The target is a MobA/MobL family protein from Xanthomonas, possibly a single domain of it, and the binder is an 83-residue minibinder.

Target sequence: MAIHHTRIKTYSRAKGHSAIAAAAYRGGYLLTDPRSGARHDYRGRAGIIQSRCMAPLGSPAWANDPQALWAAAEAAERRCNSTVCRDFAIALPHELDDPKRWDLTLDIAHRLIERFGFALQASHHRPTKDDPRYFYAHLLATTRRMQASGFSMGASMARRKSNGSVP

Starting binder sequence: DEEEEFEKLKEHLYYQLKLIYIFIARNDDDDDDDEEVEEEMEEVFNYFKKVDPEYGDSFDDFKEAIKELIKDDDEDEIDLFFE

The predicted pose of the binder on its target:
């Protein structure tokens, strides 16, 4: 396999970021921010092969709907400087076909969800003019664990277990 | 074998992302959980040492290299490049 590149980007309100906007862009969705009424319409965006929400086993059904998931993720954060989501970007080899790249994307997403307990939106993108060598998987993850009742109510899941148990 | 290489790629990418995420999660100043995070970091270190026999760094060197990678993240991005 060729050189592989991974990136994590953190999105915060302090920098004007919105998880709803980030999700709409990556998924090619129309998503509306219920707090402001802002519409983020990327349904016309080219180069998005496939997108899907994923959540831990036992999560509420609404976690699989991008509008509900990302509205809830934004609503769970109270501060004006909150981190609202993180994007795991994976450069994928062009030698793989679309189904194999998607299988890779889902496998990594499943492993991350199992280990860290967050929900995410997985998206598969074609190369862009700015980076024409790679397809990308984007795993846009919530900052909080998803539980049967919804997002955890404790502090945001930065780098530790929310309940203090061993990981 | 092409299928074996694909499975190795999946595992390698997972450990890369796991590593970056652990460090991002540690950015808050909370010393009570350092021992548990360090155990997980050592698991990741042992994985990379296993798959790259020429990897010569100690666990302490590994930890310092990752801290340097992350310390000036004013642009909200952390990139890793591997072969």

The site combines a hydrophobic patch, including the target's Phe88, Ile90, Leu104, Leu112 and Phe116, with a positively charged rim and an exposed strand near the N-terminus. The binder starts with its first helix across the patch and its tail along the strand. Every structure and outcome here is computed, and none rests on a binding measurement. Each variant is compared with the working design, the best one up to that point.

Is the binder expected to bind the target better with E40N?

Prediction: No, about the same. Glu40, in the binder's second helix, forms a salt bridge with the target's Arg115. The shorter, neutral Asn hardly reaches that arginine, and the pose shifts. The bridge appears dispensable, perhaps because exposed charges are already well served by water. The starting binder remains the working design.

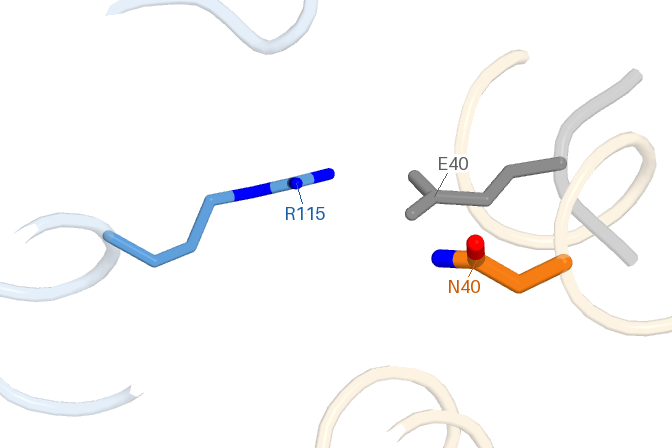
E40N beside target Arg115, with the old binder overlaid on the new pose, the old side chain gray, the new one orange and target residues blue. Throughout, dashed lines are the polar contacts of just the one model drawn; a bond that most other predictions lack is treated as absent in the text.

Does the Y21W/E36R variant lose affinity for the target in the model?

Prediction: No, affinity is roughly preserved. In the binder's first helix, Trp21 keeps the tyrosine's contacts with target Phe88, Phe116 and Phe118 but loses Met157, suggesting that this aromatic cluster accepts a larger ring. Binder position 36 goes from grazing target Lys161 to placing a positive charge near Arg115. The pose shifts, and the two effects could offset each other. Neither replacement is kept.

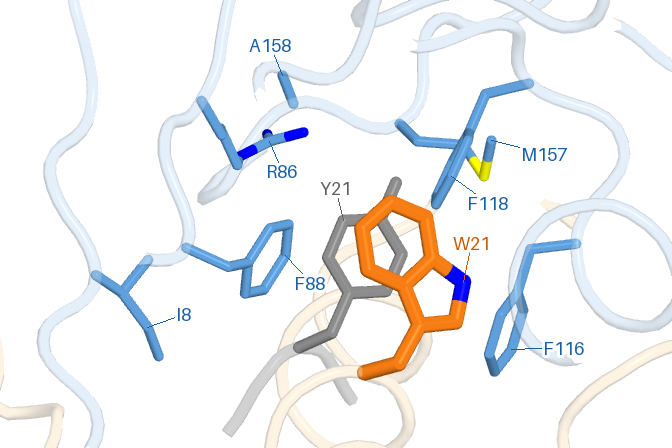
Y21W among target Ile8, Arg86, Phe88, Phe116 and Phe118.

Is Y21S harmful or helpful to the complex?

Prediction: Harmful. The variant has no reliable pose, so its contacts cannot be read. Serine is small and polar, and probably cannot fill the space among the target's phenylalanines that the binder's Tyr21 occupies. Tyrosine stays.

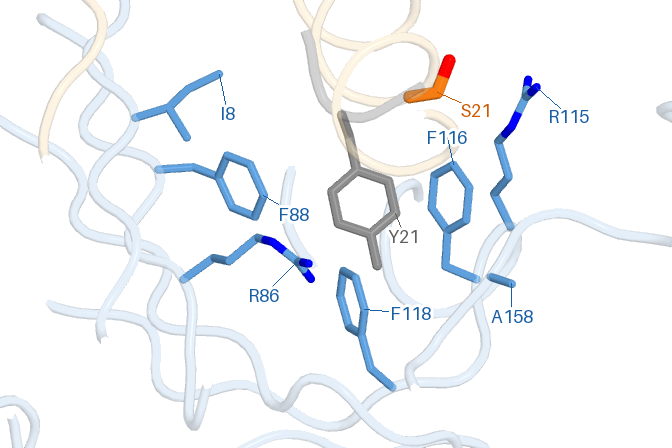
Y21S with target Phe88, Arg115, Phe116 and Phe118.

Does K18Y/E36F/E77T favour binding or disfavour it?

Prediction: It favours binding. Lys18, in the binder's first helix, holds a positive charge close to target Arg115. Tyr18 instead hydrogen-bonds to that arginine and rests against both it and Phe116. Binder Phe36 only brushes target Arg159, and Thr77 lies against target Arg7 as the glutamate did. Trading repulsion for packing at position 18 is a plausible explanation, though no variant isolates it. All three replacements enter the working design.

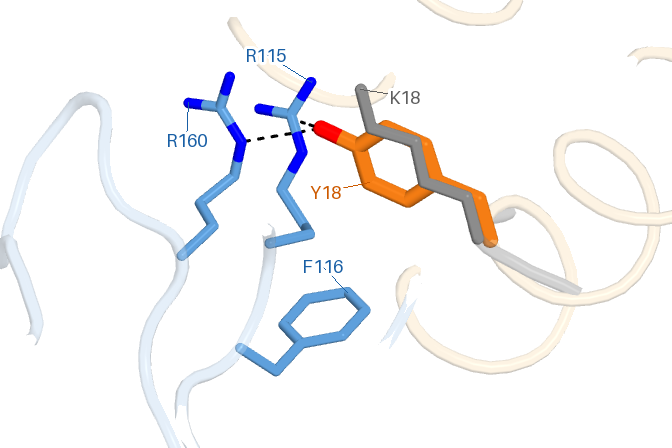
K18Y with target Arg115, Phe116 and Arg160.

Can I order I78V without expecting to lose binding?

Prediction: Yes, binding should improve. This residue in the binder's tail makes a backbone-to-backbone hydrogen bond with target Ile8, and valine keeps it while shedding one carbon. Elsewhere, binder Glu7 comes near the like-charged target Asp107. These contacts do not explain the gain. Val78 is carried forward.

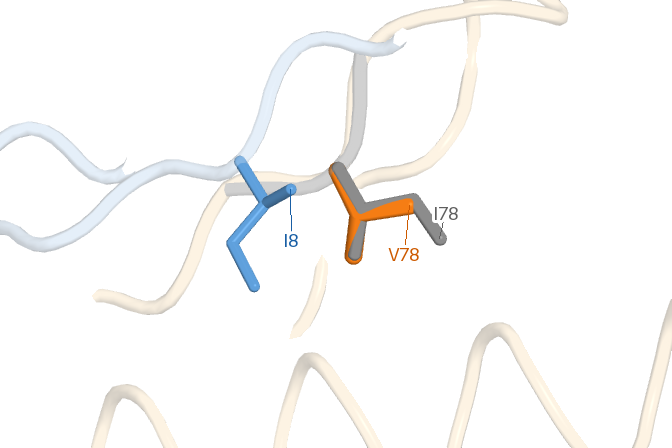
I78V beside target Ile8.

Could you help me understand how H12N affects recognition of the target?

Prediction: Recognition suffers badly. His12, in the binder's first helix, scarcely meets target His4, whereas Asn12 sits against it. The pose shifts, however, and binder Leu9 leaves target His4 and Leu104 for Pro93 and Leu96. The closer local contact may come at the cost of how the whole helix is seated. His12 is retained.

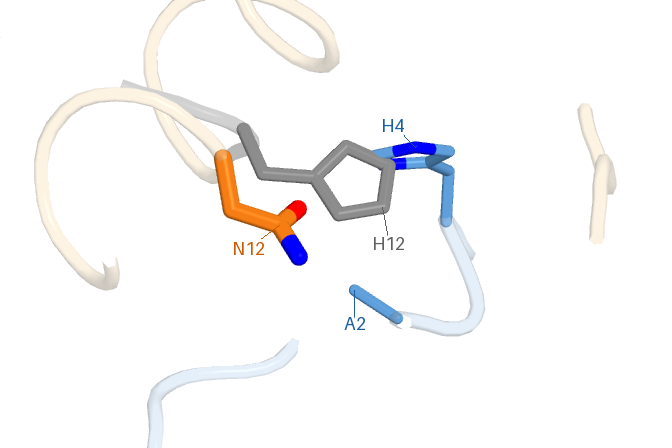
H12N near target Ala2 and His4, with the old binder overlaid on the new pose.

Is the binder expected to bind better with Y21M/E75A/F81N?

Prediction: No, far worse. Binder Tyr21 touches target Ile8, Arg86, Phe88, Phe116 and Met157; in the shifted pose, flexible Met21 keeps only Phe116 and adds Arg115. Ala75, in a binder loop, loses the salt bridge to target Lys15, while Asn81 in the tail gains a hydrogen bond to target His5. The result fits a need for an aromatic ring at 21, but the other replacements may contribute. None is kept.

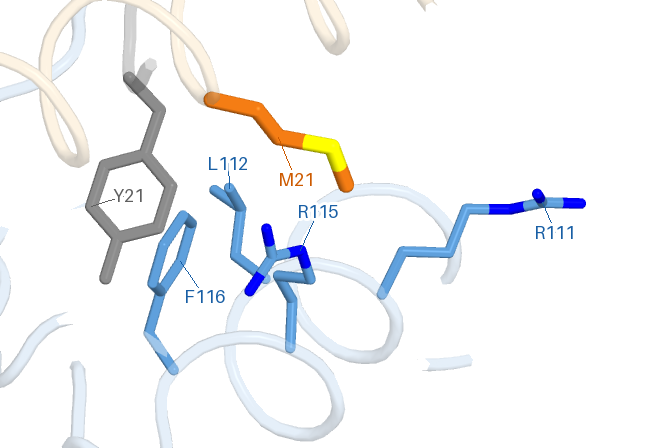
Y21M with target Arg111, Leu112, Arg115 and Phe116, the old binder overlaid on the new pose.

Does the L13F/L17I variant lose modelled affinity?

Prediction: Yes, affinity is lost. Both binder leucines face the hydrophobic patch. Phe13 keeps its predecessor's partners and adds target Pro93. Ile17 holds target Phe88 and Ile90 but trades Thr6 for Ile108 and Leu112. Meanwhile, binder Leu9 loses target His4 and Leu104. Shape probably matters as well as hydrophobicity, since a bulky ring and a side chain branched near the backbone pack differently from leucine. Both leucines stay.

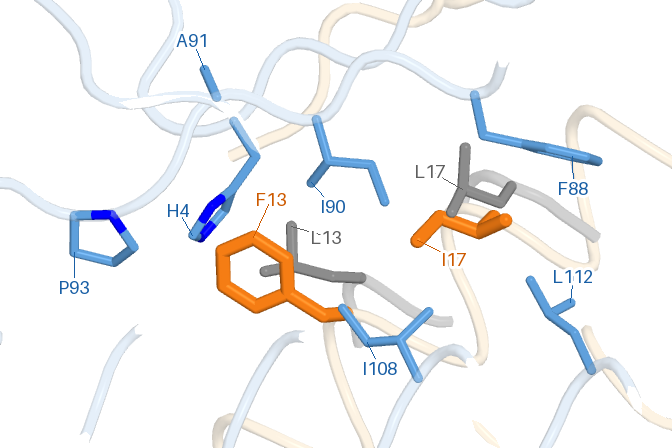
L13F and L17I with target His4, Phe88, Ile90, Pro93, Ile108 and Leu112.

Is E75A/L80F harmful or helpful to the complex?

Prediction: Very harmful. Binder Ala75 gives up the salt bridge to target Lys15, although neighbouring Asp76 forms one instead. Phe80, in the tail, keeps the leucine's backbone hydrogen bond to target Thr6. Further away, binder Leu9 and Leu13 both lose target His4. The local changes look too mild to explain so large a drop, and neither replacement can be singled out. The working design is unchanged.

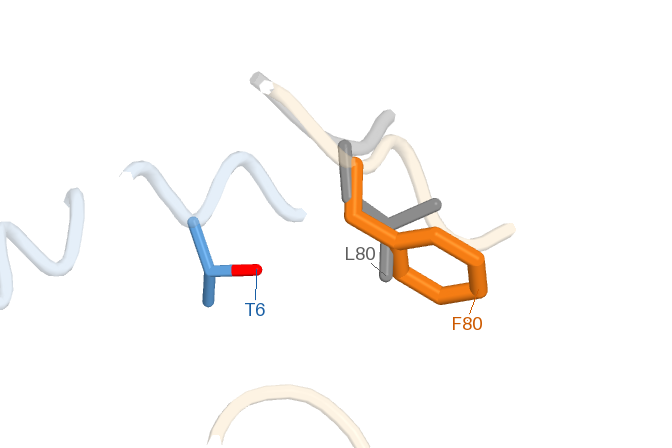
L80F beside target Thr6.

Does F23Y/V51K favour binding or disfavour it?

Prediction: It favours binding. Neither binder position, 23 in the first helix or 51 in the second, has a lasting target contact before or after. The pose shifts: binder Gln16 gains a hydrogen bond to the backbone of target His4, Leu17 reaches target Ile8, and Glu7 moves away from target Asp107. The more polar side chains may act indirectly, through the way the binder's helices sit together. Both join the working design.

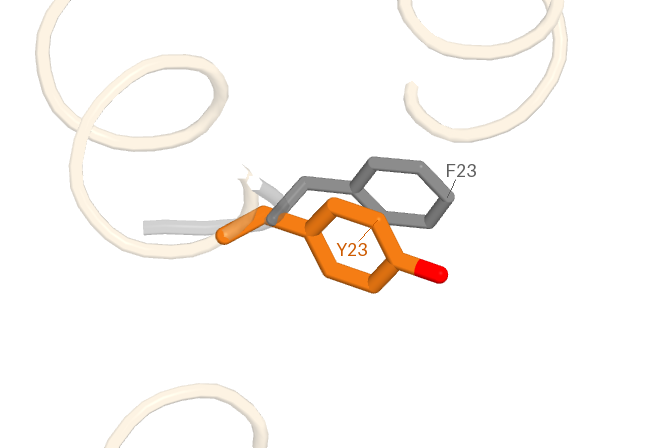
F23Y, with no target residue close enough to be drawn.

Can I order E11K without expecting to lose binding?

Prediction: No, binding likely drops sharply. Position 11, in the binder's first helix, makes only glancing contact with target Arg111 as either residue. Reversing its charge beside an arginine-rich rim may nevertheless push the helix out of place. The pose shifts and binder Gln16 loses its hydrogen bond to target His4. A regained salt bridge from binder Glu40 to target Arg115 does not compensate, and Glu11 stays.

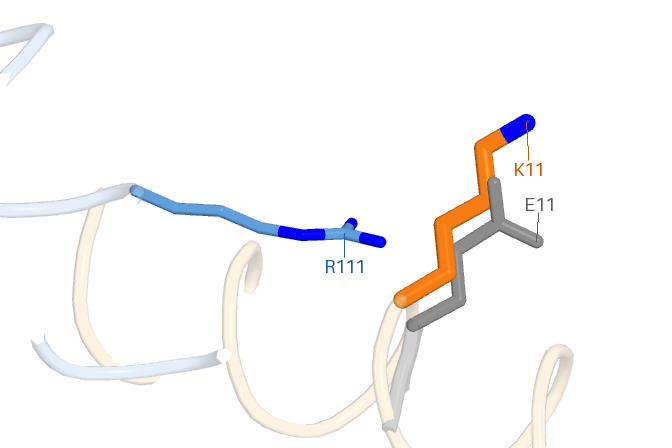
E11K near target Arg111.

How does L13T/L17Y affect recognition of the target?

Prediction: Recognition suffers greatly. Binder Thr13 keeps only target Leu104, losing His4, Ile90 and Ile108. Binder Tyr17 abandons target Thr6, Ile8, Phe88 and Ile90 for Ile108, Arg111 and Leu112, and the pose shifts. Threonine may be too small and polar for its place and tyrosine too large for its own, though their effects are not separated. The leucines are retained.

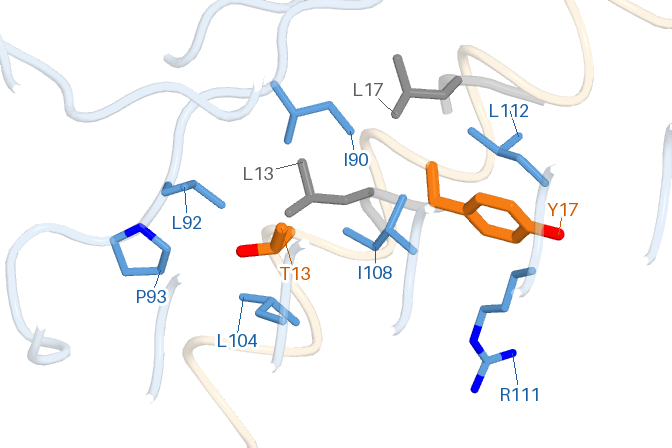
L13T and L17Y with target Ile90, Leu104, Ile108, Arg111 and Leu112.

Is the binder expected to bind better with Y14W/Y15L/E75S?

Prediction: No, much worse. In the binder's first helix, Trp14 keeps the tyrosine's contacts with target Arg111 and Leu112 and adds Arg115, while Leu15 loses a faint contact with Arg111. Loop position 75 has no persistent target partner as either residue. The pose shifts, taking binder Leu9 off target Leu104 and Leu13 off His4. The larger ring may displace the helix, but the cause is unresolved. None is carried forward.

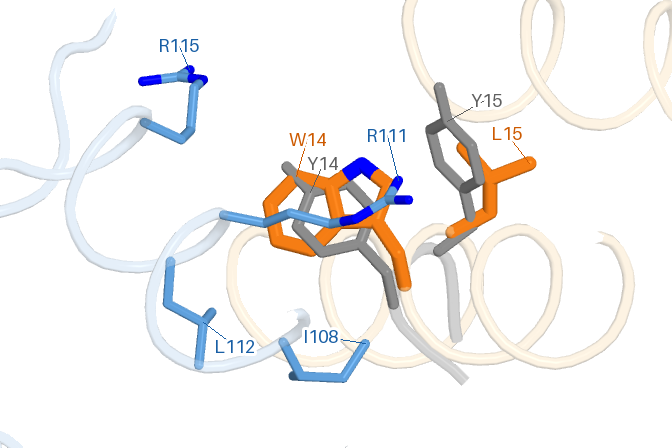
Y14W and Y15L with target Ile108, Arg111, Leu112 and Arg115.

Does the Y14E/I24Y/E83T variant lose modelled affinity?

Prediction: Yes, a great deal. Binder Glu14 forms a salt bridge with target Arg111 but loses Leu112. Tyr24, further along the helix, keeps target Ile8 and adds Thr10, and the binder's terminal residue 83 merely exchanges marginal contacts. The pose shifts, and binder Phe6, Leu9 and Leu13 each lose a partner. A charge pair may be a poor substitute for a well-fitted ring, although three changes are mixed here. The working design stands.

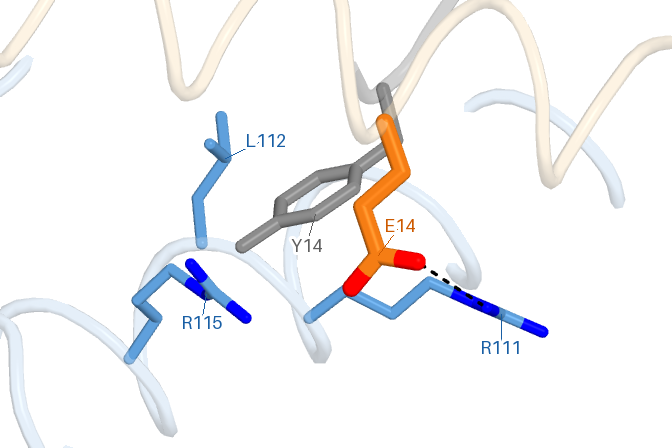
Y14E with target Arg111, Leu112 and Arg115.

Is Y14R/I20V/L80F harmful or helpful to the complex?

Prediction: Very harmful. Binder Arg14 loses target Leu112 and sets a positive charge against Arg111. Val20 keeps target Ile8 and adds Phe88. Position 80, without a stable contact in the working design, now meets target Ile8 and makes a backbone hydrogen bond to Thr6. These gains belong to a different pose altogether. Repulsion and lost packing at 14 could be responsible, but Phe80 also appears in an earlier losing variant. None is kept.

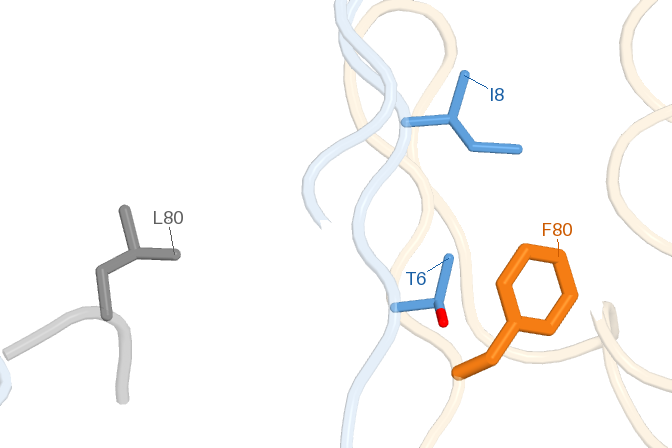
L80F with target Thr6 and Ile8, the old binder overlaid on the new pose.

The best design overall carries K18Y/F23Y/E36F/V51K/E77T/I78V. It is predicted to bind far better than the starting binder, with a confidently modelled interface.

Final binder sequence: DEEEEFEKLKEHLYYQLYLIYIYIARNDDDDDDDEFVEEEMEEVFNYFKKKDPEYGDSFDDFKEAIKELIKDDDEDTVDLFFE

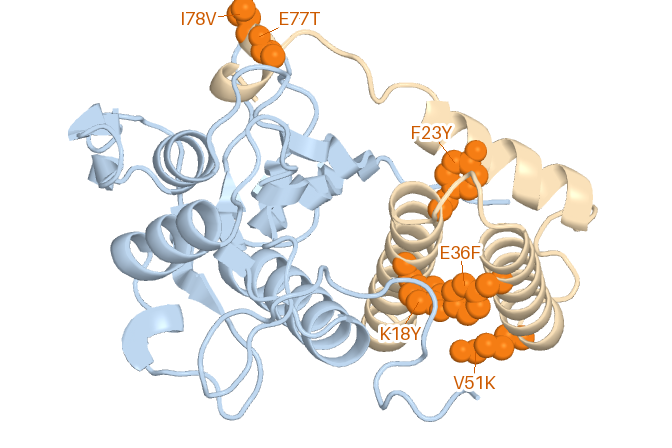
The whole final complex, with the target pale blue, the binder pale orange and side chains that differ from the start as orange spheres.

The predictions favour an interface carried by the binder's first helix. Phe6, Leu9 and Lys10 gather around target Leu104, while leucines at 13 and 17 cover Ile90 and its neighbours. Position 21 appears to need an aromatic ring against target Phe88, Phe116 and Phe118, with tyrosine retained and tryptophan tolerated. Tyrosines also suit 14, against target Arg111 and Leu112, and 18, against Arg115 and Phe116, though neither position is varied alone.

Around this core, binder Gln16 hydrogen-bonds to target His4 and Thr6, and Ile20 and Ile24 cover Ile8. Acidic side chains match the positive rim, with binder Asp30 and Asp33 pairing with target Arg159, and Glu40 and Glu43 with Lys161. Valine is favoured over isoleucine at 78, and Tyr23 with Lys51 helps without steadily touching the target.

The predictions argue against lysine at binder position 11, asparagine at 12 and serine at 21. More tentatively, they discourage reshaping the leucine pair, replacing Tyr14 or putting phenylalanine at 80. A new local contact is not enough to favour a variant, especially when the first helix loses its seating elsewhere.